Side-chain replacements in a minibinder against a bacterial C_GCAxxG_C_C family protein

The target was a bacterial protein of the C_GCAxxG_C_C family, with this sequence: MNPEQMRQRAIELFNQRFHCSQAILAVGQEKLHCVNEDVIKALGAFGGGVASSGRICGTLTGGVALISSLFSRGNLQEKEDPRMWKLSAKLNRKFEELTAPFGGVDCANIAQMNWRDAAAVKDFYGNPESRRQHCVKLVGDFAYALGELLEQEKLD

Its site combined nonpolar side chains on and beside helices, a loop rich in charged residues, and the end of the chain. The starting binder was a helical protein of 68 residues: SWQAKLEAAERWIQRNMRAQVLLRRAIRKGMSDAEIERELREILSRLLGITEAETAAAVEVMQRLARQ

Co-folded model of the target and the binder:
Amino acid sequence: MNPEQMRQRAIELFNQRFHCSQAILAVGQEKLHCVNEDVIKALGAFGGGVASSGRICGTLTGGVALISSLFSRGNLQEKEDPRMWKLSAKLNRKFEELTAPFGGVDCANIAQMNWRDAAAVKDFYGNPESRRQHCVKLVGDFAYALGELLEQEKLD
Amino acid sequence: SWQAKLEAAERWIQRNMRAQVLLRRAIRKGMSDAEIERELREILSRLLGITEAETAAAVEVMQRLARQ
């Protein structure tokens, strides 16, 4: 799966109602041929900018979670690979670049959504002209960038 | 025992995502035993207190798994 295929696949998953965090993480795992559903589940509540609070966009946290799953440690008998910080920082810088047109990195900047307002939520998903189209573009563009990073690092 | 080291290595490979990604890439790209050893040893260098015998067991297990 090349970076353009990753863009399309992430958009597909997001449109099937994976949260942005889950869509990015899942497509990254598919590119690595190593799907772990428990990690995808763990990212569910990062949707809506962490527990629907409008804070940091789950698209970034999904990509960072993939990098962390490769290079961090799951027990104290391991040491963390410095590439965890190096590659997650690259993803963060790319994310800042992609979100600059929206005025910030938070879900509130990108979606301009009050997740506690049921009418706003209904419009977000039901209106094809809603701010959701910005989230779709961002999910696709970030999945493409993640795909390029994984190829550059020869992880695929 | 050697067998115990092989079994521990297989469990670690099954649970470690970076090791799993290497194994699946080794199968897909037909990596040689030498290439597998080089890359797996880099991953294993992150394990605190791992012995050479444990390292060798993990390399052998991954080479076997990559061959089916």

The binder's second helix lay against target L32, H33, C34, L70 and F71 and reached the terminal D156. Its third helix and the following loop met the target loop from Q77 to D81. All structures and binding effects here were computed, and only experiments could confirm them. Each variant was made from the running best, initially the starting binder, and compared with it.

The first variant changed R to A at position 18, in the second helix, and predicted binding was essentially unchanged. The arginine had rested against target L70 and F71 and formed a salt bridge with D81, whereas alanine only grazed L70. The arginine had also been near the positive target R83, so relief of repulsion may have offset the lost contacts. The replacement was not kept.

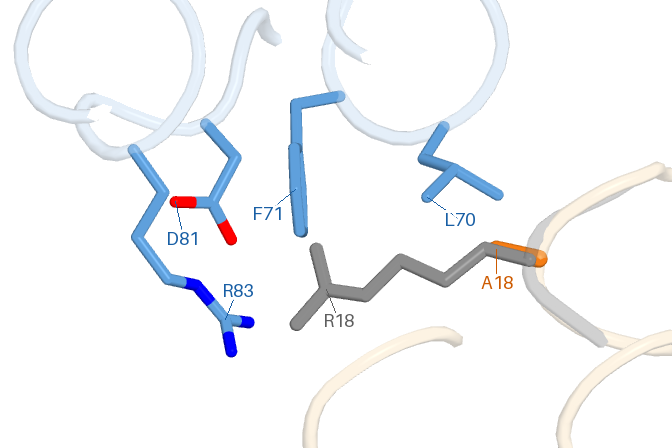
R to A at position 18, with the old side chain gray, the new one orange, and target L70, F71, D81 and R83 blue. Only one of the repeated predictions is pictured each time, with dashes for its possible hydrogen bonds; the discussion ignores those that don't recur across predictions.

Replacing R with Q at position 24, further along that helix, improved predicted binding. Arginine had lain against target H33 and hydrogen-bonded to its backbone. Glutamine kept the packing without the bond, and binder M17 lost contact with target L70. These losses did not explain the gain, but the Q24 design became the running best.

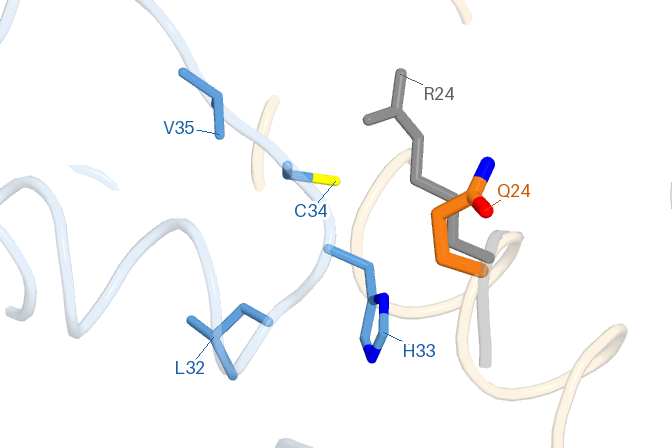
R to Q at position 24, beside target L32, H33, C34 and V35.

With R to G at position 25, predicted affinity stayed about level. Arginine had hydrogen-bonded to the backbone of target K154 and touched D156. Glycine made no lasting contact, and binder V21 also parted from target C34. Chain ends are often mobile, which may have made the arginine's contacts worth little. R25 was retained.

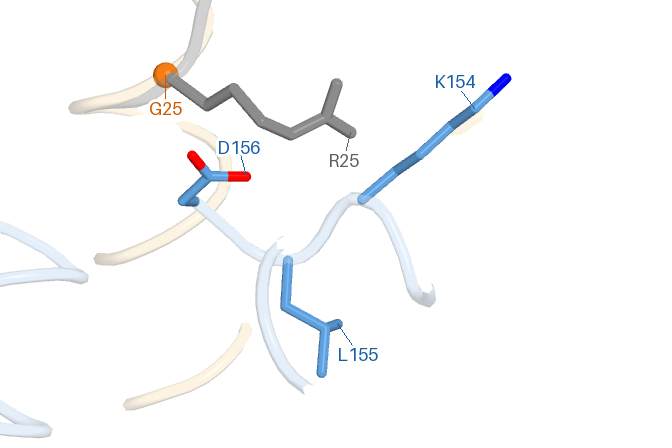
R to G at position 25, near target K154, L155 and D156.

A variant with L to P at position 48, in the binder's loop, was predicted to bind more weakly. Leucine had packed against target Q77 and K79 while its backbone hydrogen-bonded to that of Q77. The proline variant could not be placed reliably on the target. Proline lacks an amide hydrogen and restricts the backbone, so it may have disturbed this pairing, and L48 stayed.

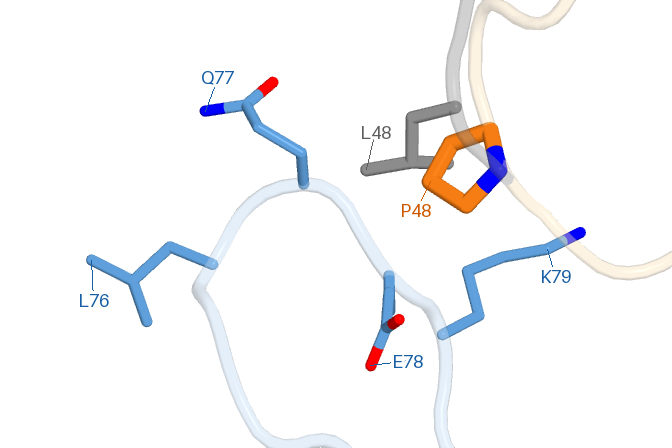
L to P at position 48, laid onto the earlier design's pose beside target L76, Q77, E78 and K79.

The next variant combined V to W at position 21, in the second helix, with R to K at position 46, in the third, and left predicted binding about the same. Valine had touched target L32 and C34; tryptophan reached L32, L70 and L155 and hydrogen-bonded to the L155 backbone. Lysine preserved the backbone hydrogen bond with target K79 but lost arginine's salt bridge to D81. A gain and a loss may have cancelled, though the pair could not show this. Neither was adopted from this variant.

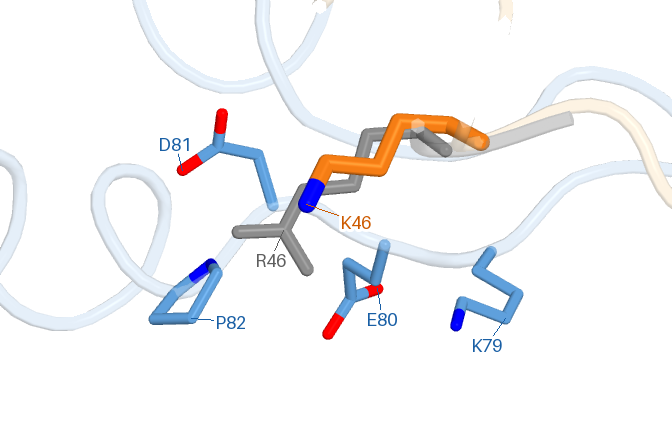
R to K at position 46, with target K79, E80, D81 and P82.

Predicted affinity fell sharply with Q to L at position 20. This second-helix glutamine had only brushed target C34, and the variant had no dependable bound model. So slight a contact did not account for so large an effect. Q20 was kept.

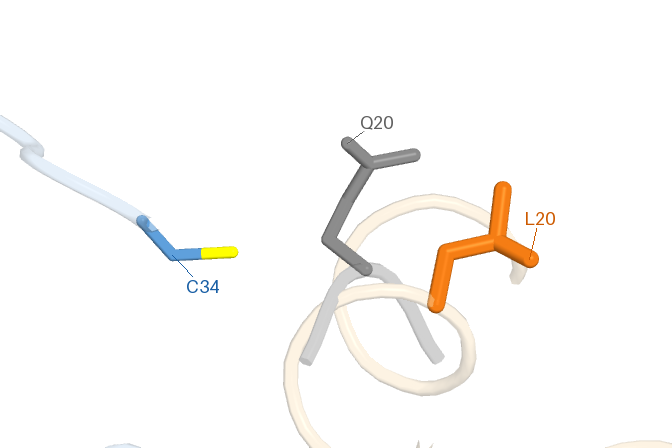
Q to L at position 20, superimposed on the earlier design's pose near target C34.

Changing R to E at position 25 together with R to S at position 46 greatly reduced predicted binding. The arginines had engaged the target's chain end and its K79 and D81, respectively, and no trustworthy pose emerged without them. Glutamate may have been repelled by the acidic target D156, while serine could not form a salt bridge to D81. The two effects could not be separated, and both replacements were dropped.

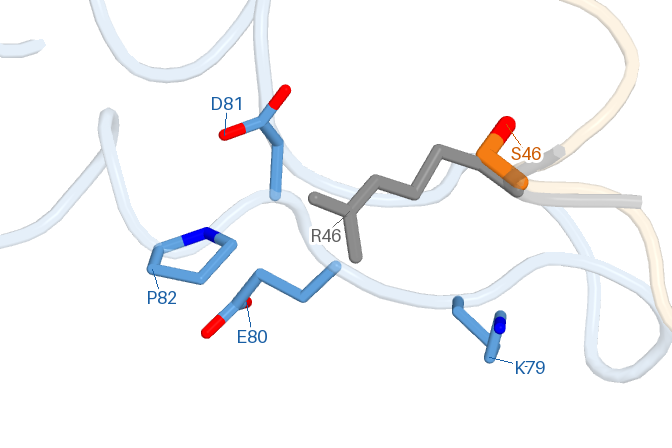
R to S at position 46, shown with target K79, E80, D81 and P82.

L to S at position 47, in the binder's loop, made little difference to predicted binding. Leucine had packed against target E78, while serine only skimmed Q77 and E78. However, binder W12 gained a hydrogen bond to target E78 and binder L48 came to rest against the same residue, perhaps in compensation. The running best stood.

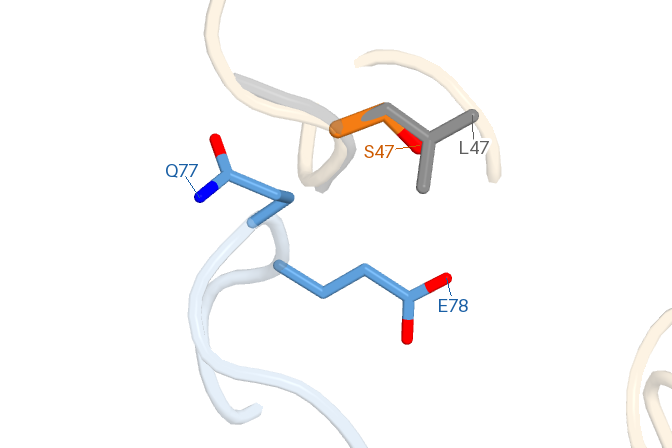
L to S at position 47, next to target Q77 and E78.

The pairing of R to Y at position 25 and R to S at position 28 was expected to hurt binding severely. Binder R28, in the second helix, had packed against target H33 and hydrogen-bonded to both H33 and the D156 backbone, while binder R25 had held the chain end. The variant's position on the target was uncertain. Since glycine had been tolerated at 25, the trouble could have been tyrosine's bulk, the loss of R28, or the removal of both arginines at once. The pair was discarded.

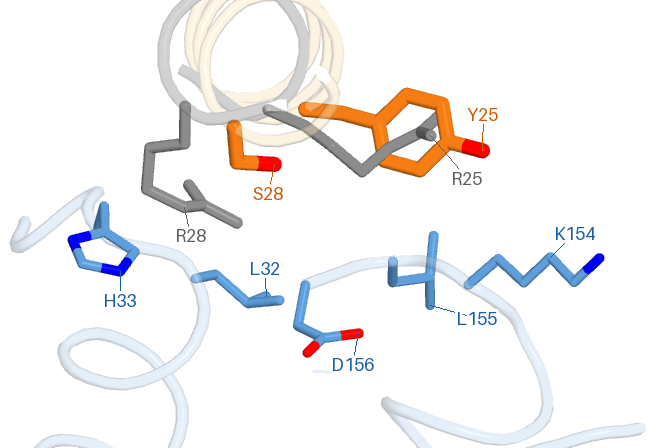
R to Y at position 25 and R to S at position 28, laid onto the earlier design's pose with target L32, H33, K154, L155 and D156.

Predicted affinity rose with L to R at position 47. Arginine lay against target E78 as leucine had, and binder W12 gained a hydrogen bond to that glutamate. The same bond had appeared with serine without benefit, so it was unlikely to be the whole reason. A long, positive side chain plausibly suited the acidic neighbor, although no salt bridge was modelled. R47 joined Q24 in the running best.

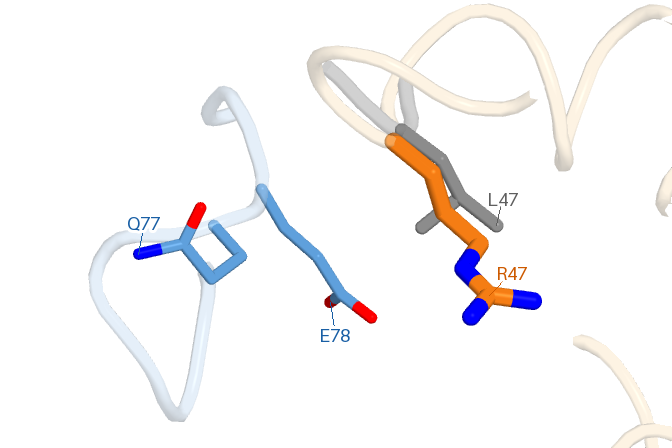
L to R at position 47, alongside target Q77 and E78.

A variant carrying R to L at position 28 and R to V at position 46 had reduced predicted binding. Leucine still touched target H33, and binder K29 gained a hydrogen bond to the backbone of target D156. Valine kept the backbone bond with target K79 and packed against E78 and K79, but no longer reached D81. Its short, branched side chain may have fitted this loop poorly, though the change at 28 could also have been responsible. Neither was carried forward.

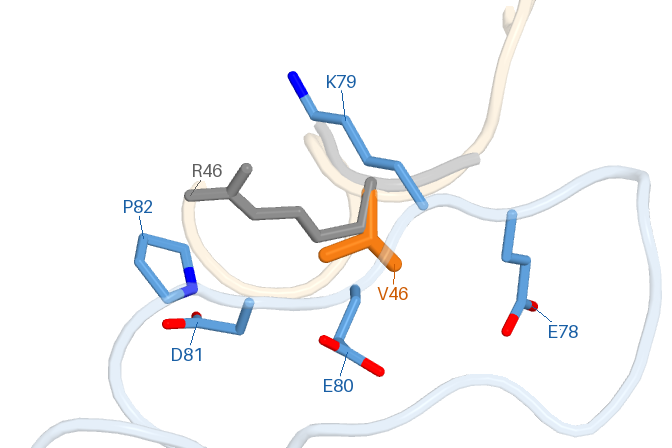
R to V at position 46, against target E78 through P82.

Replacing L with A at position 48 lowered predicted affinity. The backbone hydrogen bond to target Q77 survived, but the packing against Q77, E78 and K79 disappeared. This suggested that the leucine side chain mattered in its own right, since even polar residues offer carbon atoms for a nonpolar neighbor to cover. L48 again stayed.

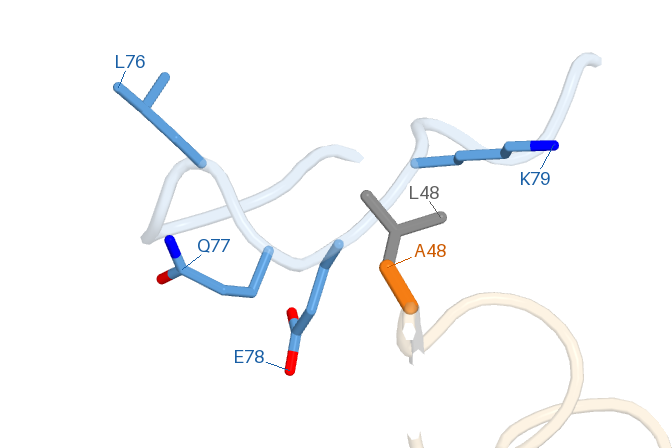
L to A at position 48, with target L76, Q77, E78 and K79.

R to A at position 18 was then tried in the design carrying Q24 and R47, and predicted binding again held steady. The contact with target F71 and the salt bridge to D81 went, as did the nearby like charge with R83, leaving a faint touch on L70. Binder V21 and R46 both gained contacts with target L70, so neighbors may have made up the difference. R18 remained.

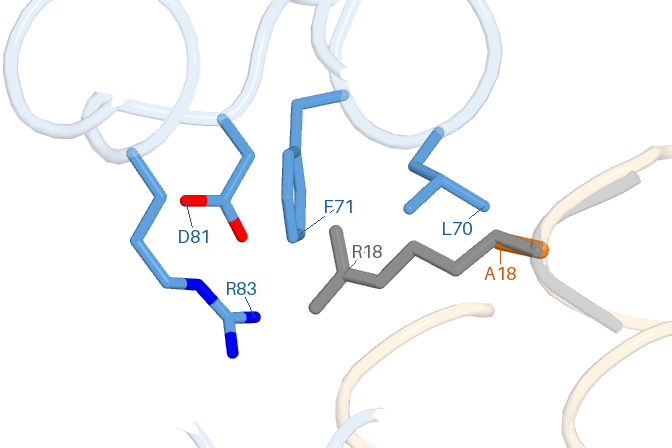
R to A at position 18, among target L70, F71, D81 and R83.

Combining V to W at position 21 with R to F at position 46 gave a variant predicted to bind more tightly. Tryptophan again spanned target L32, L70 and L155 and hydrogen-bonded to the L155 backbone. Phenylalanine kept the backbone bond with target K79 and lay along K79, E80, D81 and P82. It gave up a salt bridge but also removed a positive charge from beside target K79. Tryptophan paired with lysine had brought no gain in an earlier design, hinting that an uncharged partner at 46 suited it better. Both replacements entered the running best, with the credit belonging to the pair.

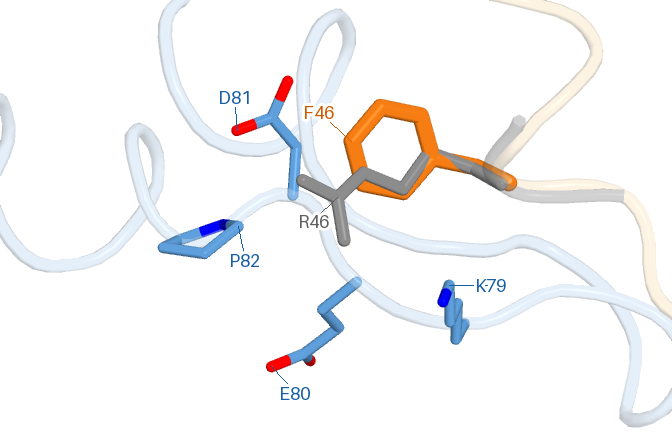
R to F at position 46, beside target K79, E80, D81 and P82.

With W to I at position 21 and F to R at position 46, predicted affinity dropped steeply. Isoleucine touched target L32 and C34, as valine had, and missed L70 and L155. Arginine brought its charge back beside target K79, this time without a salt bridge to D81. Either change could have contributed, and the running best kept W21 and F46.

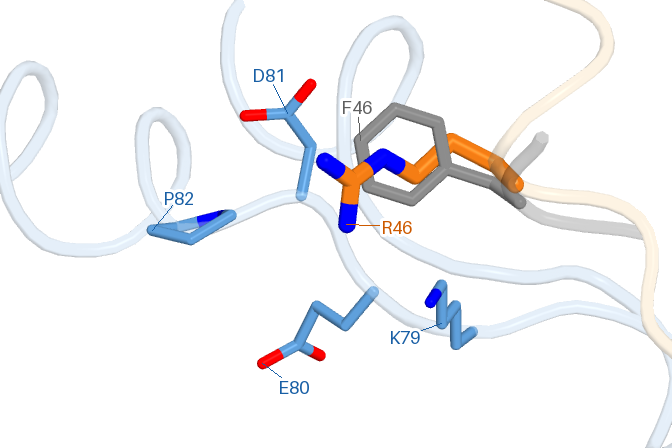
F to R at position 46, near target K79, E80, D81 and P82.

M to F at position 17, a helical turn from binder W21, was expected to help binding. Methionine had contacted target Q29, N36 and S69. Phenylalanine retained these and added L32, C34 and L70. Its broad ring probably covered more of the nonpolar patch on which the tryptophan also sat. F17 was carried forward.

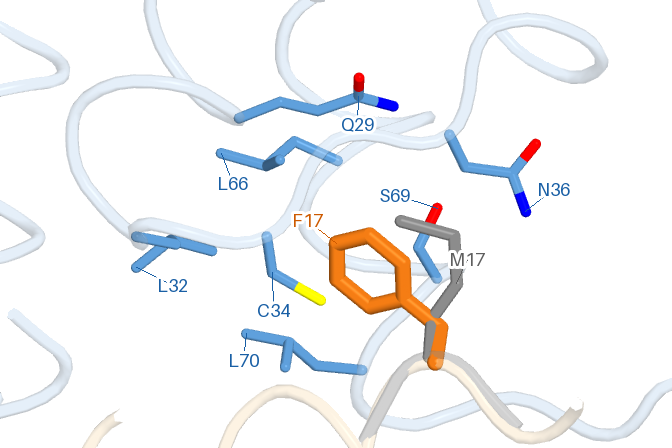
M to F at position 17, surrounded by target Q29, L32, C34, N36, L66, S69 and L70.

Made alone, W to I at position 21 greatly reduced predicted binding. Isoleucine reached only target L32 and C34, losing the packing with L70 and L155 and the bond to the L155 backbone. Binder R25 and R28 also lost their hydrogen bonds to target D156, and binder F46 left target P82. This variant isolated the value of W21, whose large ring and hydrogen-bond donor appeared to link the nonpolar patch to the target's chain end. Tryptophan was retained.

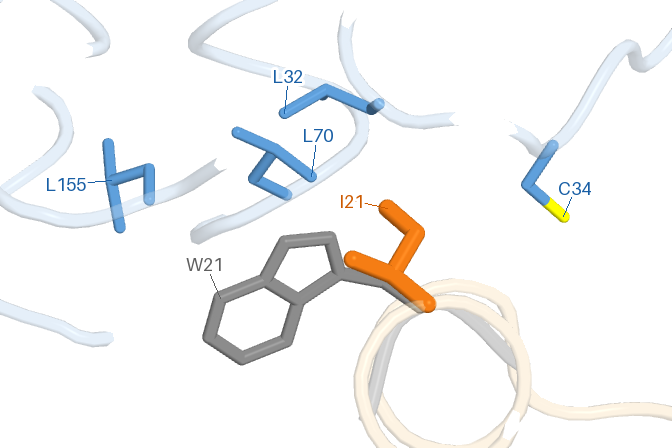
W to I at position 21, with target L32, C34, L70 and L155.

Predicted binding was about unchanged by F to L at position 46. Leucine maintained the backbone bond with target K79 and packed against K79 and D81, but not E80 or P82, and binder L48 lost contact with target E78. An aromatic ring and its extra reach therefore seemed dispensable here. With nothing gained, F46 stayed.

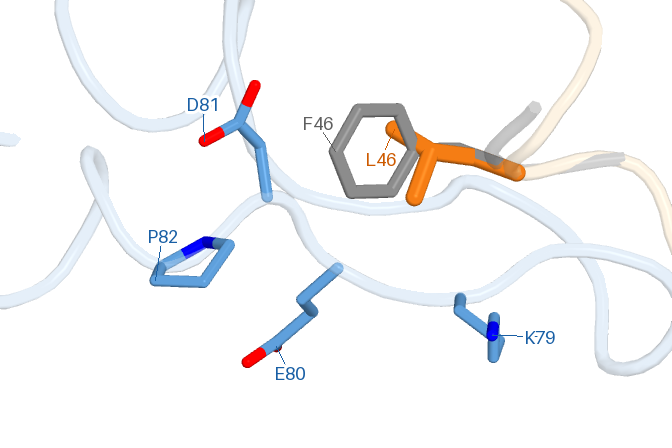
F to L at position 46, next to target K79, E80, D81 and P82.

A variant with F to Y at position 46 was predicted to bind about as tightly as the running best. Tyrosine reproduced phenylalanine's contacts and added a hydrogen bond to target D81. An exposed hydrogen bond often does little more than replace bonds to water, which may explain the lack of benefit. The replacement was not adopted.

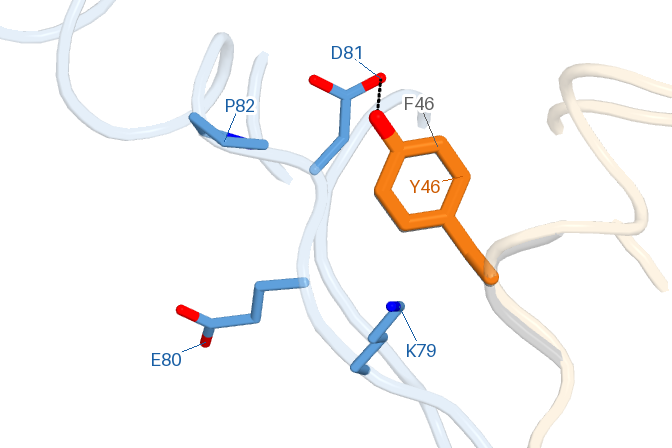
F to Y at position 46, alongside target K79, E80, D81 and P82.

The best design overall carried F17, W21, Q24, F46 and R47. Its predicted binding was far better than that of the start, and its interface was modelled with confidence. Its sequence was: SWQAKLEAAERWIQRNFRAQWLLQRAIRKGMSDAEIERELREILSFRLGITEAETAAAVEVMQRLARQ

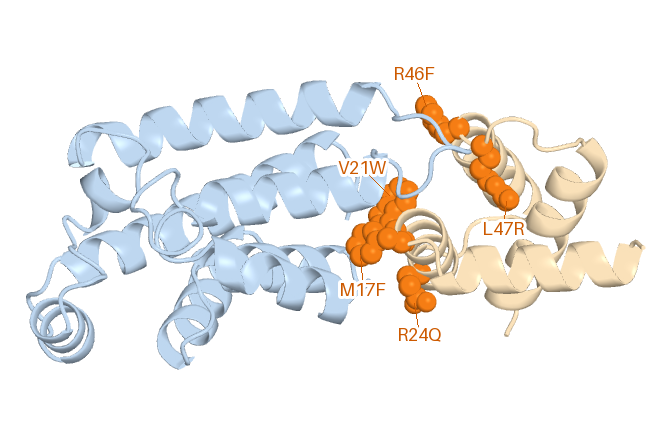
The whole final complex, with the target pale blue, the binder pale orange, and side chains that differ from the start as orange spheres.

Taken together, the predictions favored large aromatic side chains over the target patch around L32 and L70: phenylalanine at binder position 17, and tryptophan at 21, where it also reached the target's chain end. Along the target's charged loop, they favored backbone hydrogen bonds from binder positions 46 and 48, supported by side-chain packing. Alongside W21, position 46 did best with a sizeable uncharged residue, and phenylalanine, leucine and tyrosine served about equally. Arginine was preferred at 47, leucine at 48 and glutamine at 24, whereas the arginines at 18 and 25 could each be removed at little predicted cost.

The predictions argued against isoleucine at 21, proline or alanine at 48, and leucine in place of glutamine at 20. They also disfavored the binder combinations E25 with S46, Y25 with S28, and L28 with V46, although none of those replacements was tested alone.